# Designing a Minibinder Against a DUF2384 Domain-Containing Protein

The target is a DUF2384 domain-containing protein from an Acidimicrobiia bacterium.

Target sequence: MDGLTFLGPFLTRAEFSRLTGMSGRQVALRPDLLRIHGPLGEAYFAFQLDGCAIHPALGSVVHSLKDDYDDLAIADWLIHPHERLGRITPLRALRSRWSAEDVLLAAKEAGPRTE

Starting binder sequence: MVREFLEKVKRMAKESGSSMLSIFVPIVEFYIELFEELGGEDDPEPEKELMRWFMKMLEKILRRL

Folding the sequences together gives this model.
């Protein structure tokens, strides 16, 4: 089942709120979500959902990386294959059996771009 | 103006092979769709504001390539 295709690659705050059952304020205040702040409101990356919930391991990685990187850089990193992960993307690794800690160790070697 | 920008970014993403530009394409599409839902017929300022934001985002992305 490809729920992300049904909902598109991005969700408004209202759509994210509806799918998760969180209030709009709760969504806006979550420290473990990737989002884009545009002039017409926020856009949330749909790949962060596992069914109707924020993916726990992905949320942990995002929360840790947001101290040093902006959201677009983190999203870009999540979709690039990495040698330390067996040539799979961090996003795929987190949705399989890799722990957030092991993925964060890979980020220290070849993490998101800074600038 | 915004739809022309989208086509330019699509071309840039294809030519460069950049994943970051490839991610930017659907972001631009998302905000254009939101803008079009507003139907700002009598005020060009919302489209100009969106274009300014798109250009700032693009500049930021290109510096990382």
């Amino acid at each position: 089942m490809d729920g992300l295709t049904f909902l598109g690659p991005f969700l408004t705050r209202a759509e994210f709120s509806r799918l998760t059952g969180m209030s709009g304020r709760q969504v806006a205040l979550r420290p473990d979500l990737l989002r884009i702040h545009g002039p017409l409101g926020e856009a949330y990356f749909a790949f962060q959902l596992d069914g109707c919930a924020i993916h726990p391991a992905l949320g942990s990685v995002v929360h840790s990386l947001k101290d040093d990187y902006d959201d677009l850089a983190i999203a870009d990193w999540l979709i690039h294959p990495h040698e330390r992960l067996g040539r799979i993307t961090p996003l795929r690794a987190l949705r399989s059996r890799w722990s957030a800690e092991d993925v964060l160790l890979a980020a220290k070697e070849a993490g998101p771009r800074t600038e | 103006m915004v739809r022309e920008f989208l086509e330019k970014v699509k071309r840039m993403a294809k030519e460069s092979g950049s994943s970051m530009l490839s991610i930017f394409v659907p972001i631009v599409e998302f905000y254009i769709e939101l803008f079009e839902e507003l139907g700002g017929e009598d005020d060009p300022e919302p489209e100009k504001e969106l274009m300014r934001w798109f250009m700032k985002m693009l500049e930021k992305i290109l510096r990382r390539l």

Every structure and every change in binding described here was computed, not measured in a laboratory.

## Helix 2 of the binder across the target

Round 1 made three mutations to the binder: Met20 to Val, Tyr31 to Asn and Met57 to Val. Together they were predicted to diminish binding severely, so the starting design remained the current lead. In that lead, Tyr31, on helix 2, hydrogen-bonded to the backbone of the target's Ile36, Gly38, Gly41 and Ala43, and Met20 lay against the target's Leu72 and Asp76. Met57, on helix 3, made only slight contact with Leu72. The triple mutant gave no docked position reliable enough to read contacts from. Asn is much smaller than Tyr and has no ring, which may have mattered most, but the three changes were not separated.

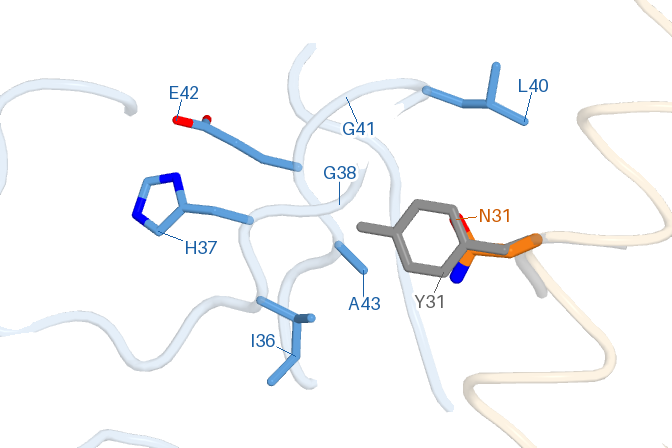
Close-up of Tyr31 to Asn, laid onto the earlier design's pose, near target residues Ile36, Gly38, Gly41 and Ala43; the old side chain is gray, the new one orange and the target blue. Each close-up shows one of several predicted models, with close polar atoms joined by dashes; a bond that most other predictions lack is treated as absent in the text.

Round 2 changed Leu38 to Ala on helix 2, and Lys60 to Arg and Arg63 to Met on helix 3. The set was predicted to be harmless, with no real gain or loss, and it was not carried forward. Leu38 had only grazed the target's Leu40, and neither Lys60 nor Arg63 had a steady partner in this lead. The replacements found none either. A hydrogen bond from the binder's Ser19 to the target's His80 disappeared, at no visible cost.

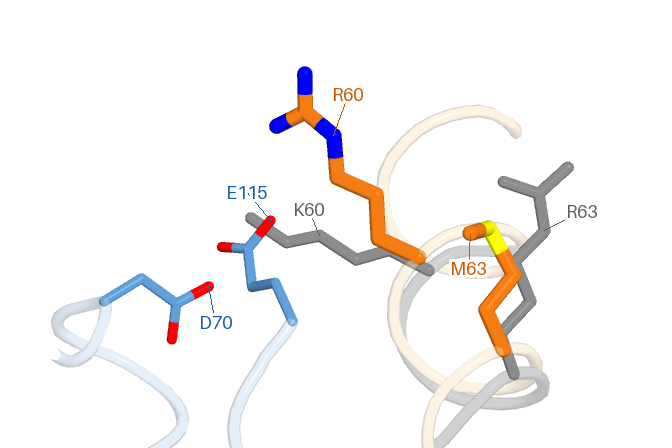
Close-up of Lys60 to Arg and Arg63 to Met, with target residues Asp70 and Glu115.

Round 3 combined Ser19 to Leu, Ile23 to Phe and Leu34 to Ile, all on helix 2. This was a poorer predicted binder, and the lead stood. Ser19 had hydrogen-bonded to the target's Asp76 and His80; Leu19 kept only a nonpolar contact with His80. Phe23 gained contact with the target's Phe45, Phe47 and Ala75 and kept Ile79, while Ile34 still touched Leu40. More contact at position 23 therefore did not rescue the set. One plausible cost is that a Leu side chain cannot hydrogen-bond.

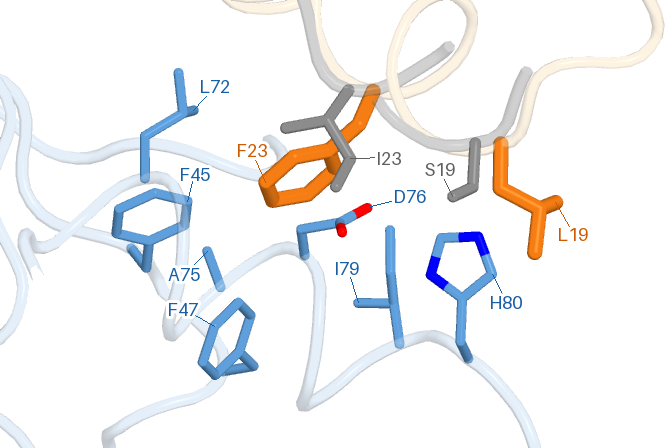
Close-up of Ile23 to Phe and Ser19 to Leu, with target residues Phe45, Phe47, Ala75, Asp76, Ile79 and His80.

## Positions 20 and 26, at either side of Ile23

Round 4 introduced two mutations on helix 2, Met20 to Glu and Pro26 to Lys. The pair was predicted to boost binding, and both were carried into a new current lead. Lys26 touched the target's Pro9 as well as Phe10, where Pro26 had reached only Phe10; its longer side chain may explain the extra contact. Glu20 kept its contact with Leu72 but sat near Asp76, which is also negative, so the gain came despite an awkward pairing there. Arg64, on helix 3, also gained contact with the target's Arg113 and Thr114. Which mutation helped more is unknown.

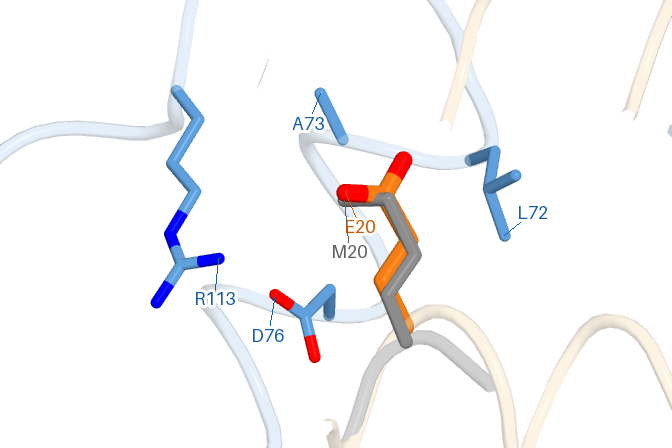
Close-up of Met20 to Glu, with target residues Leu72, Asp76 and Arg113.

Round 5 tried Glu20 to Gln, Leu50 to Glu and Arg63 to Phe. The trio brought a large predicted loss and was dropped. In the lead, Leu50 rested on the target's Pro39 and Arg63 formed a salt bridge with Glu115. No dependable pose emerged for the mutant. Placing a charge at 50 and removing one at 63 both run against those partners, a likely but unproven cause.

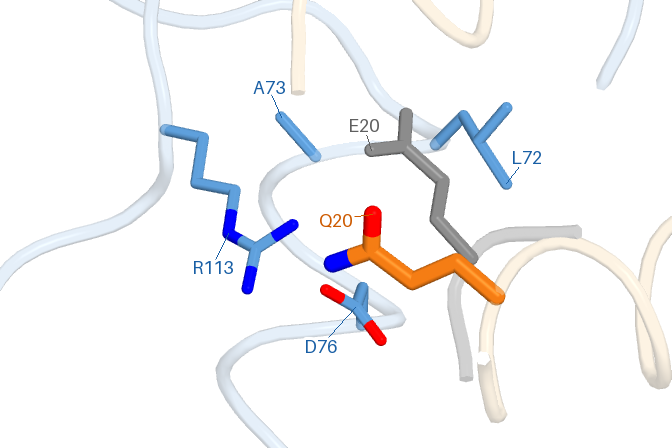
Close-up of Glu20 to Gln, laid onto the earlier design's pose, with target residues Leu72, Asp76 and Arg113.

## Phe30 and Leu34 beside the target's loops

Round 6 mutated Phe30 to Leu and Leu34 to Asp on helix 2, and Lys60 to Val on helix 3. It was predicted to be very harmful, and the lead was kept. Phe30 had contacted the target's Phe10, Leu11, Thr12 and Ala43; Leu34 had sat against Leu40; and Lys60 now formed a salt bridge with Asp70. The mutant's placement was too uncertain to trace what replaced these contacts. Asp puts a charge where Leu met a nonpolar residue, and Val cannot form a salt bridge, so either could have contributed.

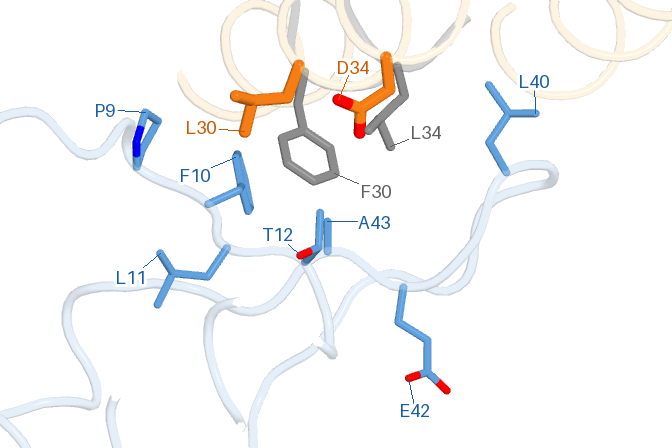
Close-up of Phe30 to Leu and Leu34 to Asp, laid onto the earlier design's pose, with target residues Phe10, Leu11, Thr12, Leu40 and Ala43.

Round 7 paired Glu20 to Ala with Phe30 to Met and Trp53 to Tyr. Again the predicted loss was large, and nothing carried over. Trp53, on helix 3, had lain against the target's Ile36, His37, Gly38 and Pro39 and hydrogen-bonded to the backbone of His37. The model could not place this variant with confidence either. Met is nonpolar like Phe but lacks the aromatic ring, a possible weakness at position 30, though the other two mutations may share the blame.

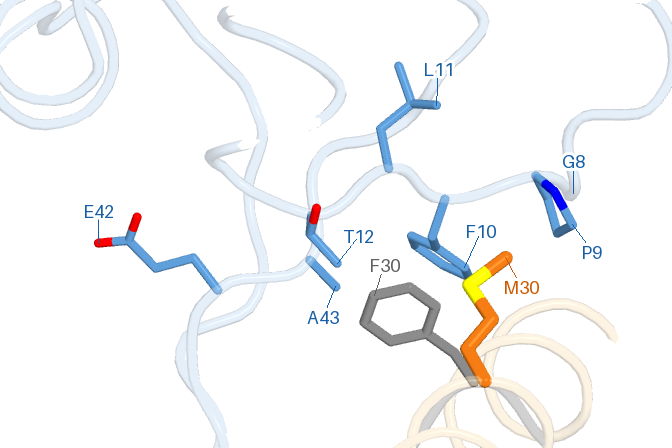
Close-up of Phe30 to Met, laid onto the earlier design's pose, with target residues Pro9, Phe10, Leu11, Thr12 and Ala43.

## The nonpolar ridge and the charged end of helix 3

Round 8 trimmed three side chains: Ile27 to Val on helix 2, and Glu49 to Ala and Ile61 to Ala on helix 3. The result was a far poorer predicted binder, so the lead was unchanged. Val27 still touched the target's Phe10 and Ile36. Ala61, however, lost the contact Ile61 had made with Leu72, probably because Ala is so much smaller. Glu49 had only brushed Pro39. Elsewhere, Lys60 lost its salt bridge with Asp70, and Tyr31 and Arg64 each gave up a contact.

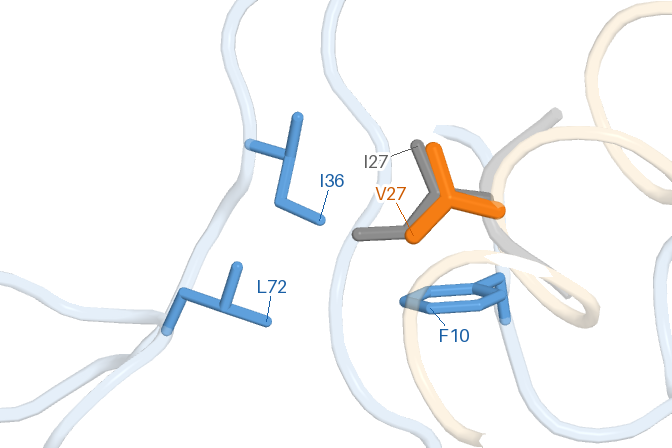
Close-up of Ile27 to Val, with target residues Phe10, Ile36 and Leu72.

Round 9 tested Ile23 to Glu, Arg64 to Asn and Leu65 to Ile. Binding was predicted to diminish, and the lead held. Ile23 had touched the target's Phe45, Leu72, Asp76 and Ile79; Glu23 kept only Ile79. Arg64 had formed a salt bridge with Asp70 and contacted Arg113, Thr114 and Glu115, while Asn64 made only faint contact with Arg113 and Glu115. Charge offers a likely reason: Glu brought one into a largely nonpolar patch, and Asn has none to offer Asp70. Leu65 had been marginal throughout.

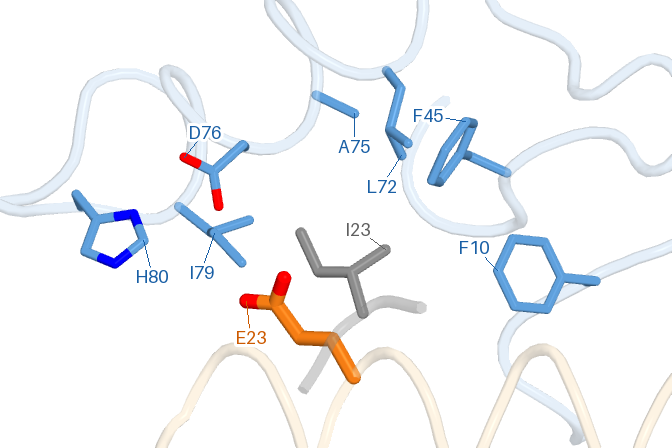
Close-up of Ile23 to Glu, with target residues Phe45, Leu72, Asp76 and Ile79.

Round 10 changed Lys26 to Ser, Ile27 to Pro and Phe35 to Leu, all on helix 2. The group was predicted to be strongly harmful and went no further. Ser26 left Pro9 and Phe10 for the target's Phe6 and the backbone of Leu7. Pro27 kept the contacts with Phe10 and Ile36, and position 35 stayed marginal. Two binder residues, Lys10 and Lys14, even picked up contacts near the start of the target chain. Proline often disturbs helices, which may have hurt here, although the starting design carried one next door at position 26.

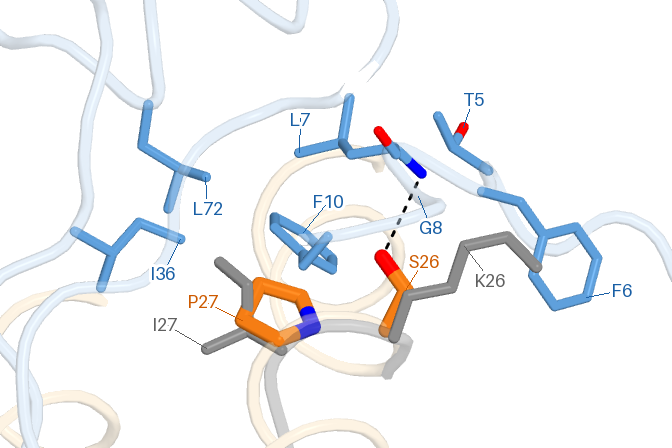
Close-up of Lys26 to Ser and Ile27 to Pro, with target residues Phe6, Leu7, Phe10 and Ile36.

Round 11 substituted Lys26 to Gln, Trp53 to His and Arg64 to Gln. A large predicted loss followed, leaving the lead in place. Gln26 preserved the contacts with Pro9 and Phe10. His53 retained only Pro39 from Trp53's set. Gln64 hydrogen-bonded to the target's Glu115, but being uncharged it could not replace Arg64's salt bridge with Asp70, which probably weakened this end of the interface.

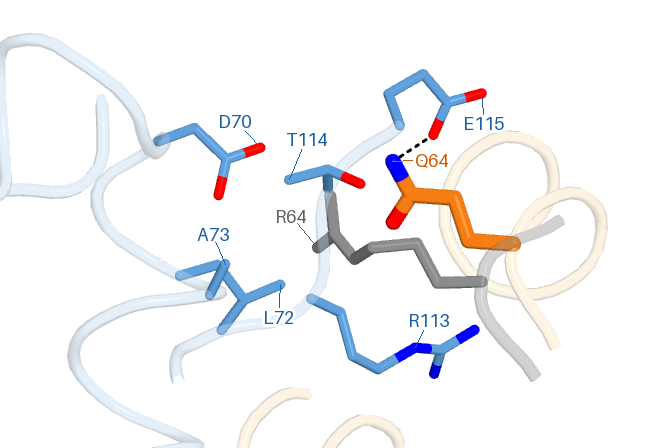
Close-up of Arg64 to Gln, with target residues Asp70, Arg113, Thr114 and Glu115.

## Position 53 and the target's 36–43 stretch

Round 12 brought Glu33 to Arg, Trp53 to Phe and Leu65 to Met. This was a better predicted binder, and all three mutations entered the new current lead. Phe53 kept the contacts with the target's Ile36, His37, Gly38 and Pro39 while giving up Trp53's hydrogen bond to the backbone of His37. A nonpolar ring seems to suit this patch even without that bond. Arg33 and Met65 had only marginal contacts. Glu49 now touched Pro39 and Met57 touched Ile36, so the gain cannot be assigned to position 53 alone.

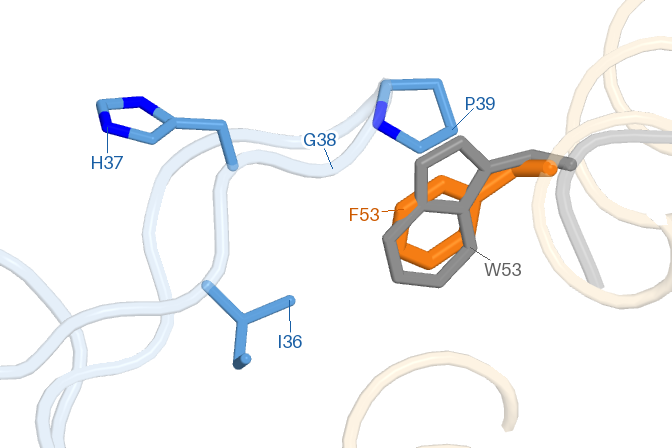
Close-up of Trp53 to Phe, with target residues Ile36, His37, Gly38 and Pro39.

Round 13 altered neighbors on helix 2, Phe30 to Val and Tyr31 to Phe. The pair was predicted to be harmful, and the lead survived. Val30 held on to Phe10 but lost the target's Leu7, Leu11, Thr12 and Ala43. Phe31 still lay against Gly38, Gly41 and Ala43, yet all of Tyr31's hydrogen bonds to the target's backbone were gone. Phe lacks the hydroxyl group of Tyr, so that loss is expected; how much each mutation cost is not.

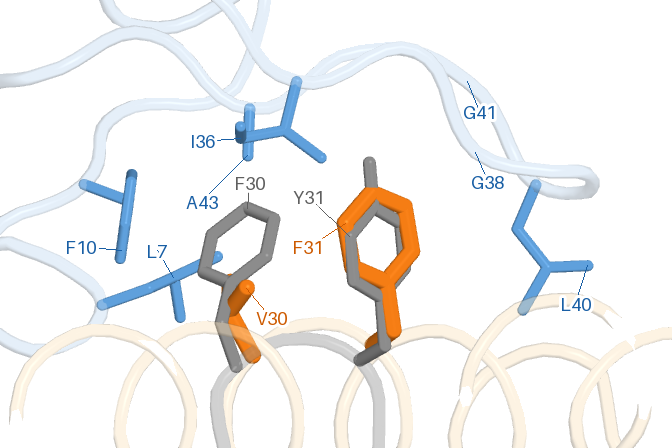
Close-up of Tyr31 to Phe and Phe30 to Val, with target residues Phe10, Ile36, Gly38, Gly41 and Ala43.

Round 14 joined Ser18 to Asn, in the loop before helix 2, with Pro46 to Met and Glu49 to Asp on helix 3. A predicted gain resulted, and the three mutations were carried into a new current lead. Met46 reached the target's Leu40, which Pro46 had not touched, and the binder's Leu38 now rested there too. Asp49 had less contact with Pro39 than Glu49, and Asn18 made only slight contact with Arg113. Nonpolar Met meeting nonpolar Leu40 is the most readable improvement, though not an isolated one.

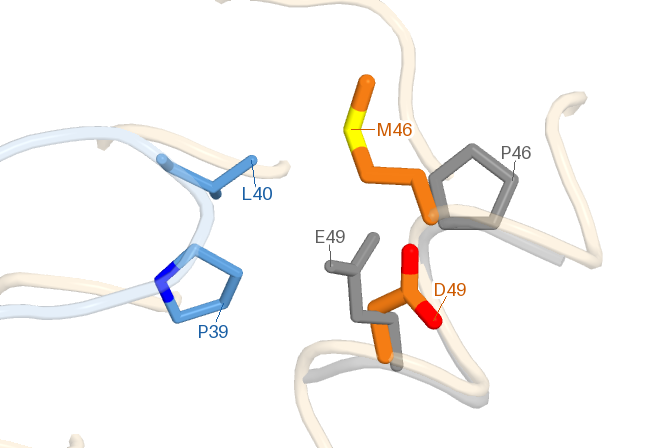
Close-up of Glu49 to Asp and Pro46 to Met, with target residues Pro39 and Leu40.

Round 15 replaced Tyr31 with Ser, Phe53 with Tyr and Arg63 with Phe. The predicted loss was large, and the lead stayed put. The binder settled in a different pose: Ser31 touched the target's Pro9, Tyr53 moved to Pro9, Phe10 and Leu40, and Phe63 lost Arg63's contact with Glu115. Ser is too small to replace Tyr31's broad contacts, which may have helped unseat the binder.

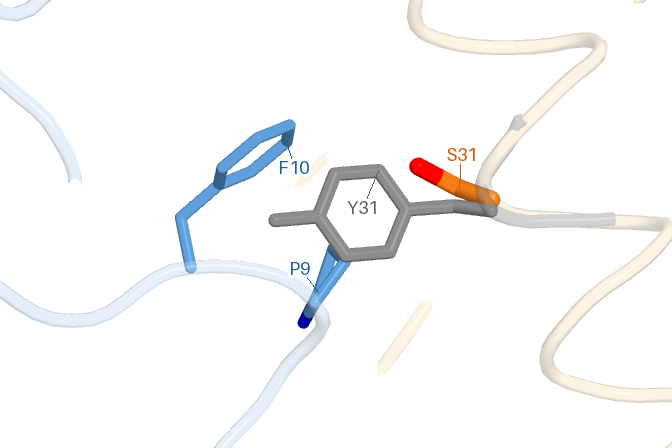
Close-up of Tyr31 to Ser, with the old binder laid onto the new pose and target residues Pro9 and Phe10.

## Phe30 and the neighboring charged contacts

Round 16 made two mutations, Phe30 to Leu and Arg64 to Lys. Together they were predicted to be badly harmful, so neither was kept. Lys64 preserved the salt bridge with Asp70 and the contacts with Arg113, Thr114 and Glu115. Leu30, by contrast, kept the target's Phe10 and gained Phe6 but lost Leu11, Thr12 and Ala43. Tyr31 also lost its hydrogen bond to the backbone of Ala43. The contacts point toward the loss of the aromatic ring at 30, without proving it.

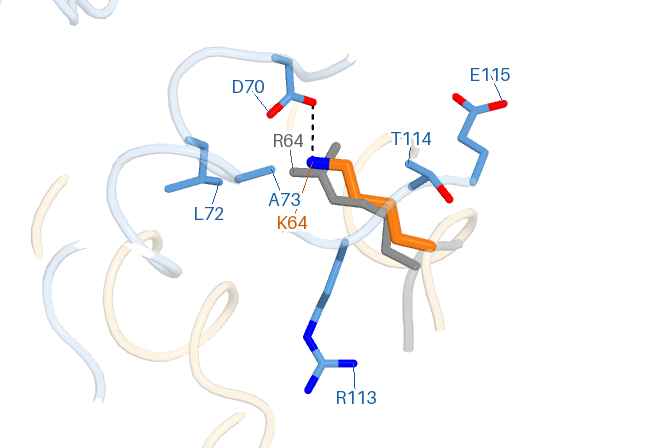
Close-up of Arg64 to Lys, with target residues Asp70, Arg113, Thr114 and Glu115.

Round 17 put Met at Glu20 and His at Phe30. It was a poorer predicted binder, and the lead remained. Met20 kept the contacts with the target's Leu72 and Asp76 and removed the like charge beside Asp76, yet no overall benefit appeared. His30 kept Phe10 and Ala43 but lost Leu11 and Thr12. His has a ring, but a more polar one than Phe, a plausible drawback in this spot.

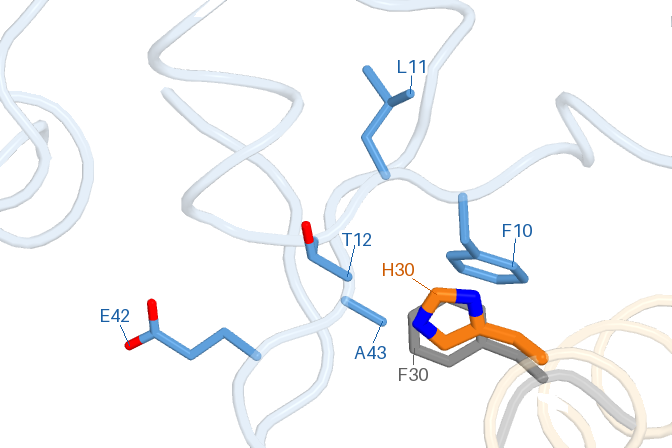
Close-up of Phe30 to His, with target residues Phe10, Leu11, Thr12 and Ala43.

Round 18 mutated Phe30 to Asn, Leu34 to Tyr and Lys60 to Asn. Binding was predicted to fall sharply, and the lead did not change. The model offered no trustworthy pose, so the new contacts are unknown. Polar Asn is a poor match for Phe30's mostly nonpolar surroundings, and uncharged Asn60 cannot form the salt bridge with Asp70; both are reasonable suspects.

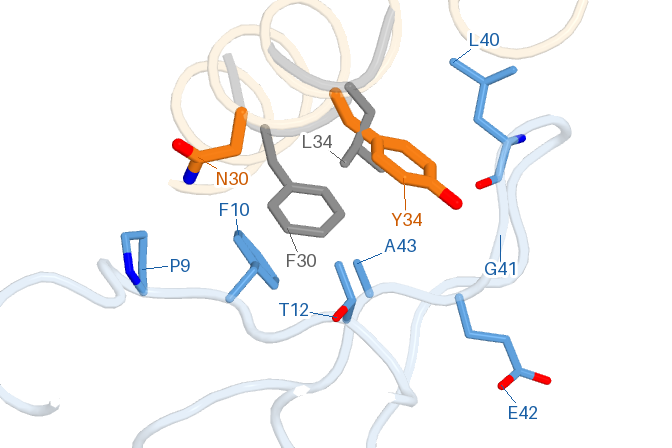
Close-up of Phe30 to Asn and Leu34 to Tyr, laid onto the earlier design's pose, with target residues Phe10, Thr12, Leu40 and Ala43.

Round 19 combined Glu20 to Ser, Phe30 to Met and Met57 to Tyr. This too was a much poorer predicted binder, and the mutations were discarded. Ser20 hydrogen-bonded to the target's Asp76, Met30 kept Phe10, Thr12 and Ala43 but lost Leu11, and Tyr57 added Leu72 to Ile36. Arg63 and Arg64 each lost a contact at the far end. These modest shifts do not fully explain so large a drop.

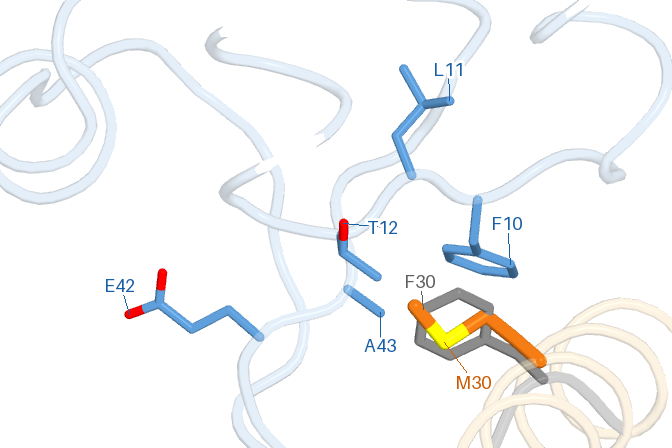
Close-up of Phe30 to Met, with target residues Phe10, Leu11, Thr12 and Ala43.

## The assembled interface

The best design overall was the lead from round 14, a far better predicted binder than the starting design. It carried Asn18, Glu20, Lys26, Arg33, Phe53, Met46, Asp49 and Met65.

Final binder sequence: MVREFLEKVKRMAKESGNSELSIFVKIVEFYIRLFEELGGEDDPEMEKDLMRFFMKMLEKILRRM

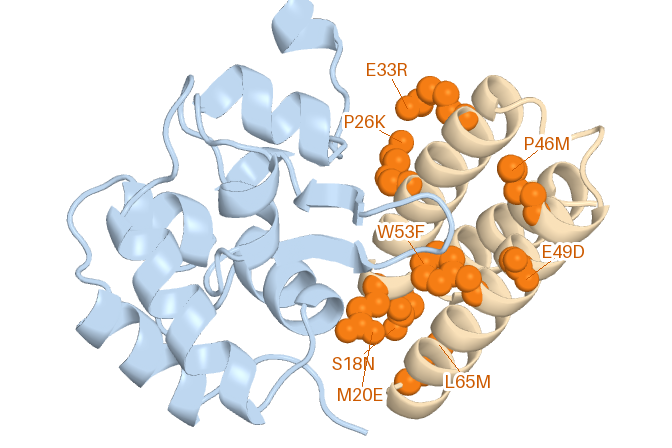
The whole final complex, with the target in pale blue, the binder in pale orange and the side chains that differ from the start as orange spheres.

## What this target wants from a binder

The predictions favor a nonpolar aromatic side chain at position 30, against the target's Phe10, Leu11, Thr12 and Ala43: Leu, Met, Val, His and Asn all appeared in losing sets. They favor Tyr at 31, whose ring and hydrogen bonds serve the 36–43 stretch. At 53, Phe did best, while sets with Tyr or His lost.

Around these, nonpolar side chains are favored at 23, 27, 34, 50 and 61, and Met at 46 looks useful against Leu40. At the other end, positive charges at 60 and 64 suit Asp70, and Arg63 suits Glu115. Lys at 26 was part of a gain, and sets with Ser or Gln there lost.

The predictions advise against putting charge at 23, 34 or 50, shrinking Ile61, or removing the charge at 64. Position 20 is less settled: Glu stayed in the best design despite its closeness to Asp76, and its replacements were tried only alongside other mutations. That caution applies widely, since every round changed several residues at once.